Side-chain choices for a nanobody against a HicB family antitoxin

This site on a bacterial HicB family antitoxin, from a type II toxin-antitoxin system, posed a mixed chemical problem. Exposed backbone offered hydrogen bonds, aromatic and aliphatic side chains offered nonpolar surface, and acidic groups lay among them. A nanobody (VHH) had to accommodate all three at once.

Target sequence: MKLRDQYLKIVEWSEEDLCYVGSIPGWIGACCHGEEEQKVYRELCQILDEWIELYQQDGKPLPRATAGKS

Starting nanobody: EVQLVESGGGVVQPGGSLRLSCAASGFTISNYAMSWVRQAPGKGPEWVSSIIGEEGDTLYADSVKGRFTISRDNSKNTLYLQMNSLRPEDTALYYCARDWSTSLEKIGQGYFDHSSQGTLVTVSS

Every structure and outcome here was predicted by computation, and none was measured. Residues are numbered sequentially along each chain, without an antibody numbering scheme. Each step made one substitution in the parent, meaning the best nanobody so far, and was compared with it.

The first step, G26K, replaced a binder glycine that only grazed the target's Glu16. The variant ranked about level with the parent and was not kept. The lysine found no lasting partner, so its charge probably had little to act on.

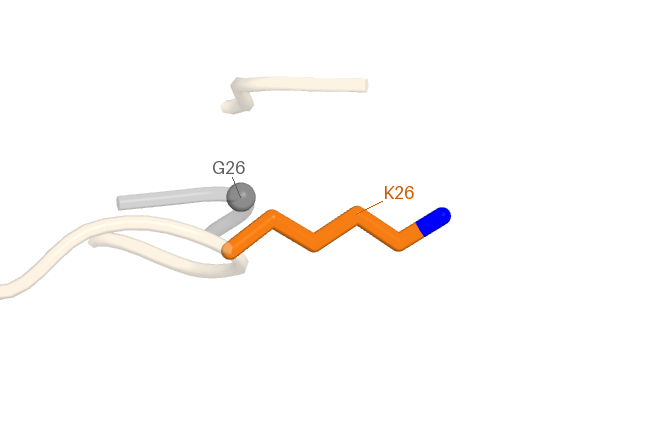
G26K is shown with the old residue gray and the new one orange, while target residues, blue in other close-ups, are too distant to be drawn. The close-ups each come from a single predicted structure, whose polar contacts are dashed; the discussion ignores those that don't recur across predictions.

Y32F removed the hydroxyl from a binder tyrosine that rested against the target's Ala30. The ranking hardly moved, and the parent stayed. Phenylalanine kept that contact, and the binder's Glu55 gained one with the target's Trp27. The hydroxyl appeared to contribute little.

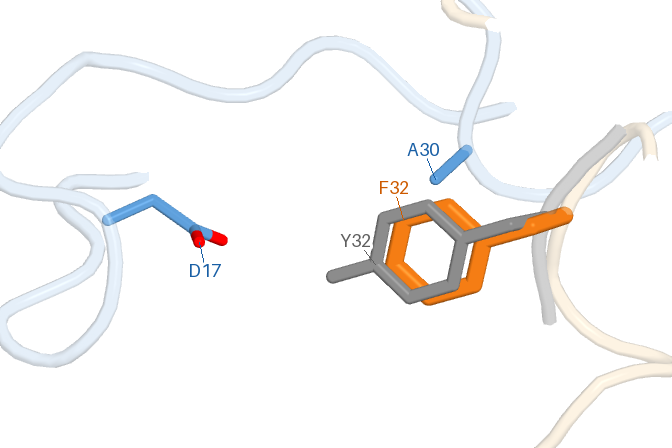
Y32F is shown with the target's Asp17 and Ala30.

T102A shortened the binder's Thr102, which lay against the target's Cys31, hydrogen-bonded to that residue's backbone, and used its own backbone to bond with the target's Trp51. The substitution was computed to be favorable and was carried forward. Alanine kept the Cys31 packing and the Trp51 bond, and now paired with Cys31 backbone to backbone. Elsewhere, the binder's Glu55, Trp100 and Ser103 gained contacts with the target's Trp27, Asp17 and Ile47, respectively. The binder's Arg98 lost its salt bridge to Asp17, and Trp100 left the target's Ala30. A smaller side chain may have let the two main chains meet more comfortably.

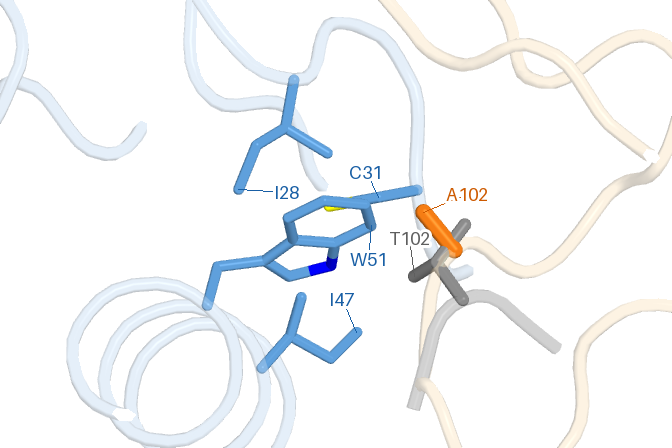
T102A is shown among the target's Ile28, Cys31, Ile47 and Trp51.

In E54I, isoleucine replaced a binder glutamate that touched the target's Gly26 and Trp27 and shared a backbone hydrogen bond with the latter. The result was essentially a tie, so glutamate stayed. Isoleucine reproduced those contacts, suggesting that they did not depend on an acidic side chain.

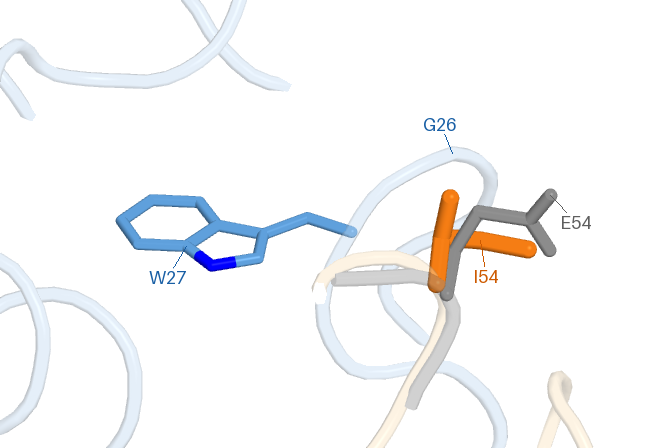
E54I is shown beside the target's Gly26 and Trp27.

W100G removed the binder's indole ring from against the target's Asp17, Cys19 and His33. This variant ranked better and became the parent. Glycine only skimmed the target's Cys31, Cys32 and His33, and the binder's Asp113 no longer sat close to the like-charged Asp17. Relief of that repulsion, or more freedom for the loop, may have outweighed the lost packing. A large side chain in contact with the target is not necessarily helping.

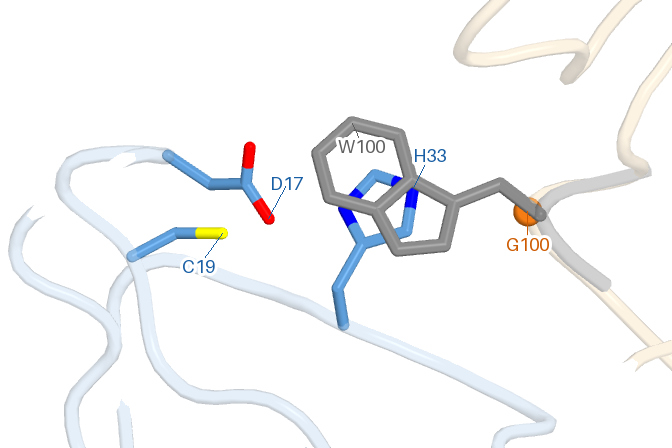
W100G is shown with the target's Asp17, Cys19 and His33.

The binder's Ser103 touched the target's Ile47 and hydrogen-bonded to its Glu50, and S103Y put a phenol ring in that spot. The change was computed to be strongly unfavorable and was dropped. No reliable binding arrangement emerged, so new contacts could not be read. Tyrosine also carries a hydroxyl, but its ring was probably too large for the space beside the target helix.

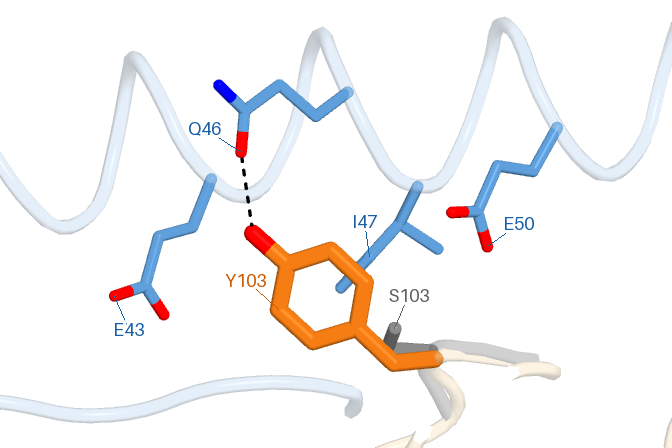
S103Y is shown with the target's Glu43, Gln46, Ile47 and Glu50.

E55I exchanged a binder glutamate lying against the target's Trp27 and Pro63 for isoleucine. It ranked better and was adopted. Isoleucine met the same two residues, whose largely nonpolar rings likely suited a hydrocarbon better than a carboxylate. Nearby, the binder's Ile52 reached the target's Ile28, while the binder's Glu54 gave up packing against Trp27 and gained a hydrogen bond to the backbone of the target's Gly26.

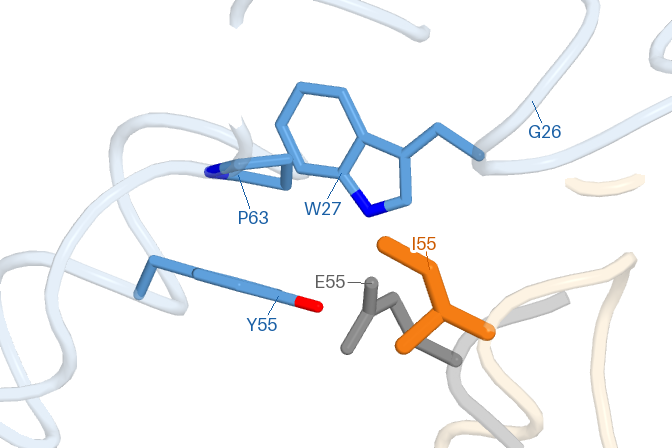
E55I is shown with the target's Gly26, Trp27, Tyr55 and Pro63.

I55G then removed that isoleucine side chain from the target's Trp27 and Pro63. The variant ranked far worse, and the parent stood. Glycine held no stable contact, the new interactions of the binder's Ile52 and Glu54 disappeared, and its Ser103 left the target's Ile47. A hydrogen bond gained between the binder's Ser101 and the target's Glu43 evidently did not compensate. The isoleucine seemed to steady its neighbors as well as cover nonpolar surface.

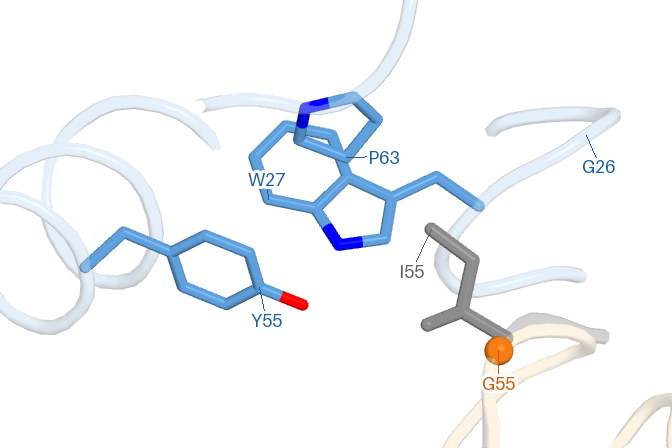
I55G is shown beside the target's Gly26, Trp27, Tyr55 and Pro63.

L104K introduced a positive charge at the binder's Leu104, which nestled against the target's Glu50, Trp51 and Leu54 and bonded to Glu50 through its own backbone. This was computed to be highly unfavorable, so leucine remained. Lysine kept the backbone bond and the Leu54 contact but lost the packing against Glu50 and Trp51, and it formed no salt bridge. Despite the nearby acid, the position appeared to call for nonpolar bulk.

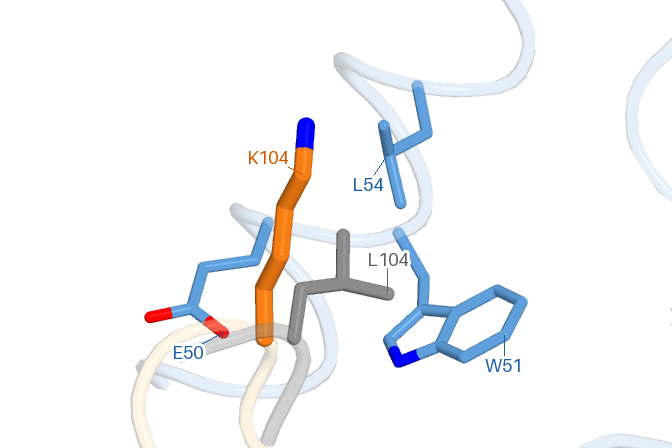
L104K is shown with the target's Glu50, Trp51 and Leu54.

With I55S, a small polar residue replaced the binder isoleucine that covered the target's Trp27 and Pro63. It ranked worse and was set aside. Serine touched Trp27 and hydrogen-bonded to its backbone through both main chain and side chain, and the binder's Leu59 gained contact with the target's Trp51. The Pro63 contact was gone, however. New hydrogen bonds must displace bonds to water, and these probably repaid less than the nonpolar packing had provided.

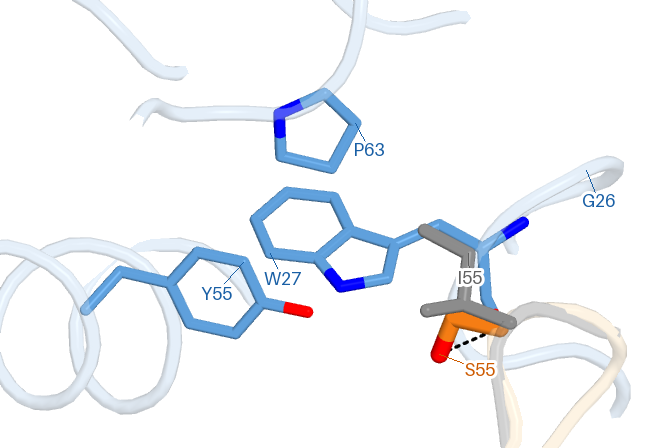
I55S is shown near the target's Gly26, Trp27, Tyr55 and Pro63.

I55N put an amide of similar size in place of the same isoleucine, again next to the target's Trp27 and Pro63. The substitution was computed to be unfavorable and was not retained. Asparagine hydrogen-bonded to the target's Tyr55 instead of covering those rings. The binder also lost the contact from Ile52 to the target's Ile28 and the bond from Glu54 to the target's Gly26. Size without nonpolar character was apparently insufficient.

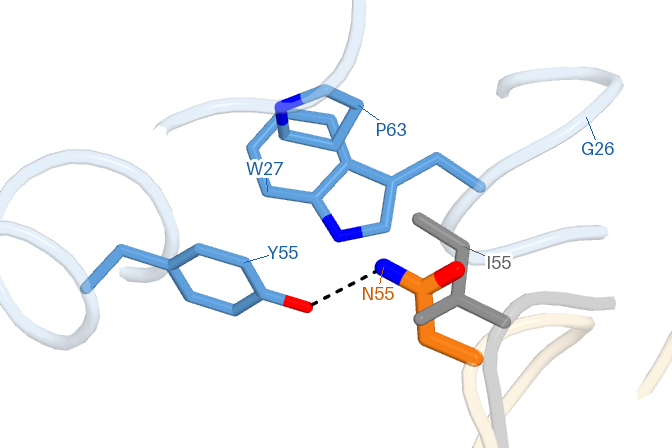
I55N is shown with the target's Gly26, Trp27, Tyr55 and Pro63.

E54I was next made in the current parent, where the binder's Glu54 touched the target's Gly26, hydrogen-bonded to its backbone, and paired main chains with the target's Trp27. The variant ranked worse, and glutamate was kept. Isoleucine preserved the packing and the Trp27 pairing but could not supply the bond to Gly26. The earlier parent had lacked that bond, which may explain why the same substitution had been neutral there.

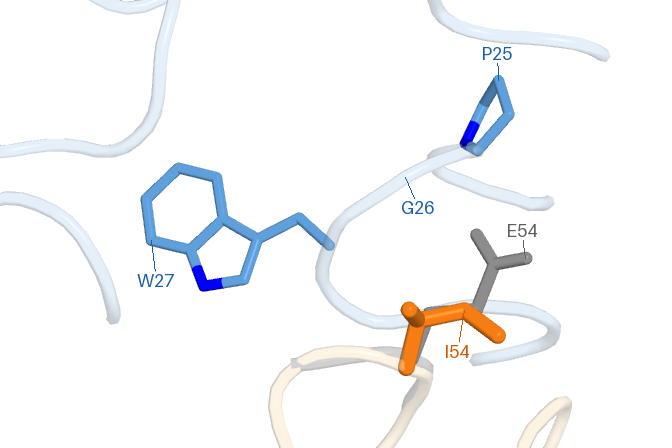
E54I is shown with the target's Pro25, Gly26 and Trp27.

S101T added a methyl group to a binder serine in marginal contact with the target's Cys31. It was computed to be favorable, and threonine entered the parent. The new residue only brushed the target's Cys31, Glu43 and Ile47, so the contacts did not clearly explain the gain. A branched side chain may have restrained the loop.

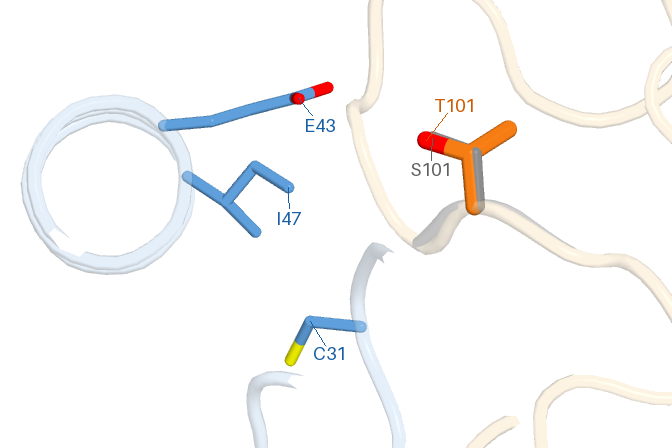
S101T is shown with the target's Cys31, Glu43 and Ile47.

D113I replaced a binder aspartate that lay just within reach of the target's His33. The design ranked far worse and was discarded. Isoleucine pressed against the target's Asp17 and His33, and the nanobody shifted. The binder's Ala33 and Thr58 formed backbone hydrogen bonds to the target's Ala30 and Lys60, respectively, and the binder's Ser50 met the target's Trp51. Meanwhile, the binder's Glu54 and Ile55 both lost backbone pairing with the target's Trp27, and Ile55 left the target's Pro63. The new local packing seemed to come at the expense of more valuable contacts elsewhere.

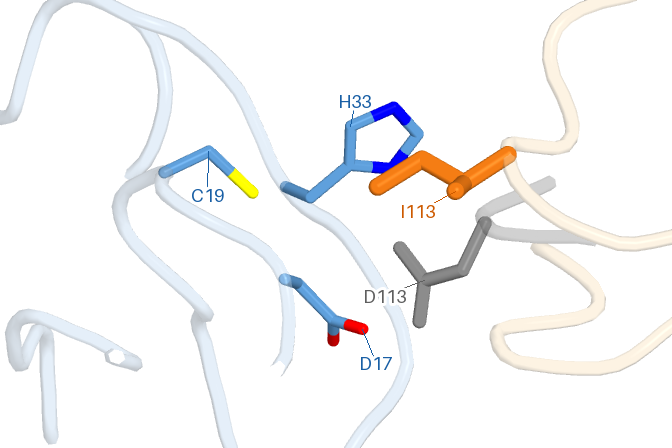
D113I is shown with the target's Asp17, Cys19 and His33, with the old binder laid onto the new pose.

A102F enlarged the binder's Ala102, which sat against the target's Cys31 and made backbone hydrogen bonds with it and with the target's Trp51. Phenylalanine was computed to be very unfavorable, leaving the parent unchanged. The complex could not be modelled with confidence. A ring here plausibly prevented the close approach of the two main chains.

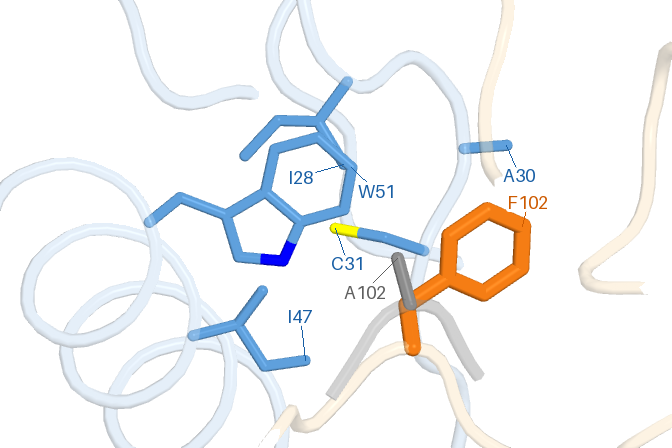
A102F is shown among the target's Ile28, Ala30, Cys31, Ile47 and Trp51.

L104K was repeated in the parent carrying Thr101, where the binder's leucine still lay against the target's Glu50, Trp51 and Leu54. It ranked worse and was not carried forward. As before, lysine retained only the backbone bond to Glu50 and the Leu54 contact, again pointing to lost packing as the likely cost.

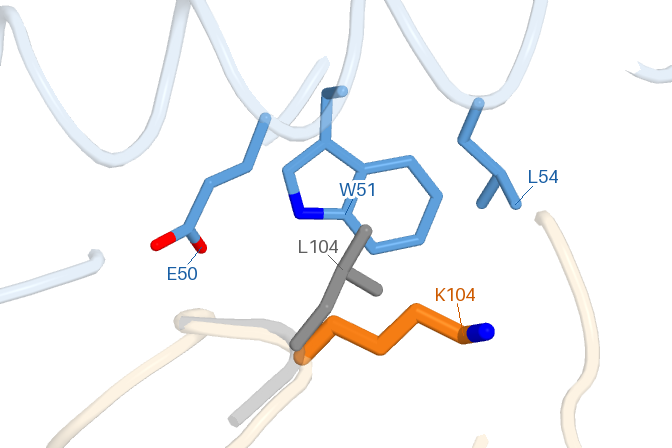
L104K is shown beside the target's Glu50, Trp51 and Leu54.

A102W placed tryptophan where the binder's alanine touched the target's Cys31 and bonded through its backbone to the target's Cys31 and Trp51. This ranked far worse, and alanine stayed. The prediction gave no trustworthy placement of the nanobody. With alanine ahead of threonine and far ahead of both aromatic residues, limited room was the simplest interpretation.

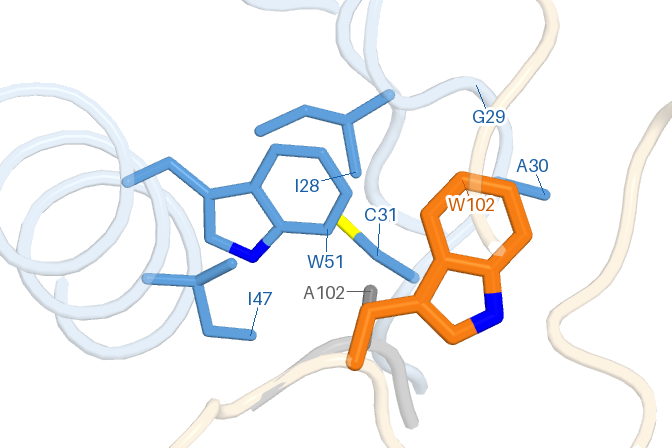
A102W is shown with the target's Ile28, Gly29, Ala30, Cys31, Ile47 and Trp51.

A33G took the methyl group from a binder alanine in glancing contact with the target's Ala30. The effect was computed to be roughly neutral, and the parent was retained. Glycine had no persistent partner. The binder's Ile52 lost contact with the target's Ile28, and the binder's Ile55 lost its backbone bond to the target's Trp27, so not every lost contact registered in the ranking.

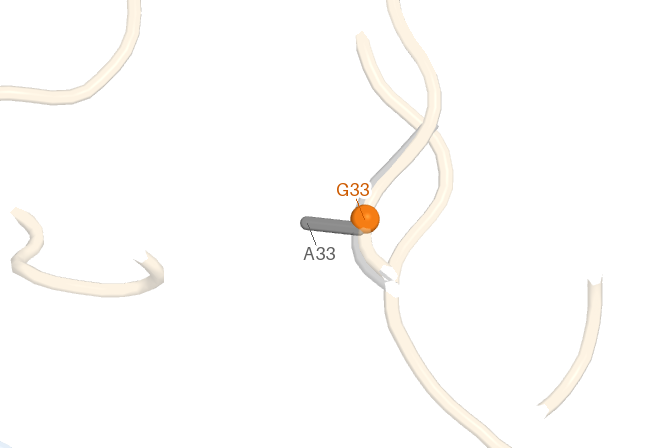
A33G is shown with no target residue near enough to be drawn.

G53M added a long side chain to the binder's Gly53, which lightly touched the target's Trp27, Ile28 and Gly29. The variant ranked far worse and was rejected. No dependable model of the complex resulted. Methionine may have crowded the target backbone, or the loop may have needed a conformation that glycine adopts more easily.

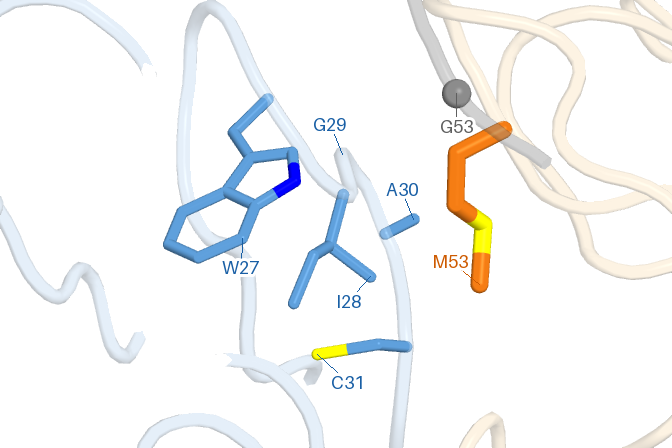
G53M is shown with the target's Trp27, Ile28, Gly29, Ala30 and Cys31.

The best design overall carried E55I/W100G/S101T/T102A. It ranked far better than the start, and its interface was predicted with confidence.

Final nanobody: EVQLVESGGGVVQPGGSLRLSCAASGFTISNYAMSWVRQAPGKGPEWVSSIIGEIGDTLYADSVKGRFTISRDNSKNTLYLQMNSLRPEDTALYYCARDGTASLEKIGQGYFDHSSQGTLVTVSS

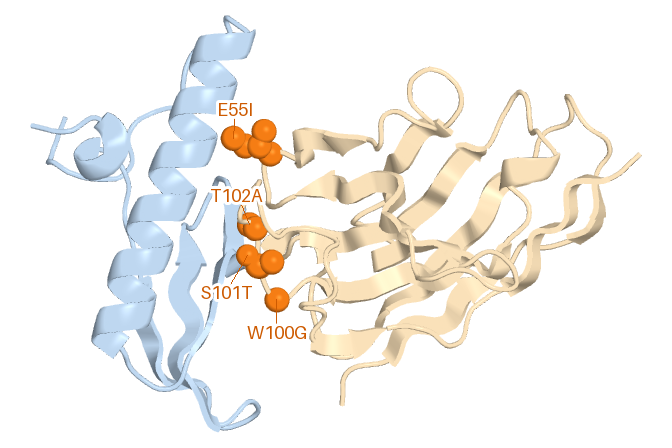
The whole final complex is shown with the target pale blue, the binder pale orange, and the side chains that differ from the start as orange spheres.

The predictions favored a binder that met this target backbone to backbone, with binder Asn31 pairing with target Ala30, binder Glu54 and Ile55 with target Trp27, and binder Ala102 with target Cys31. Around those bonds they favored aliphatic side chains at two binder positions: isoleucine at 55 against the target's Trp27 and Pro63, and leucine at 104 against its Trp51 and Leu54. They also preferred alanine at binder position 102, serine at 103, glycine at 53 and 100, and threonine at 101. Glutamate was preferred at 54 once it could bond to the target's Gly26, while either tyrosine or phenylalanine served at 32.

The modelled interface also included binder Ile52 against target Ile28 and Trp51, binder Asp57 against target Trp51, Tyr55 and Lys60, and a salt bridge from binder Lys106 to target Glu43, though those positions were never varied. The predictions argued against bulk at binder positions 53, 102 and 103, glycine or a polar side chain at 55, lysine at 104, and isoleucine at 113.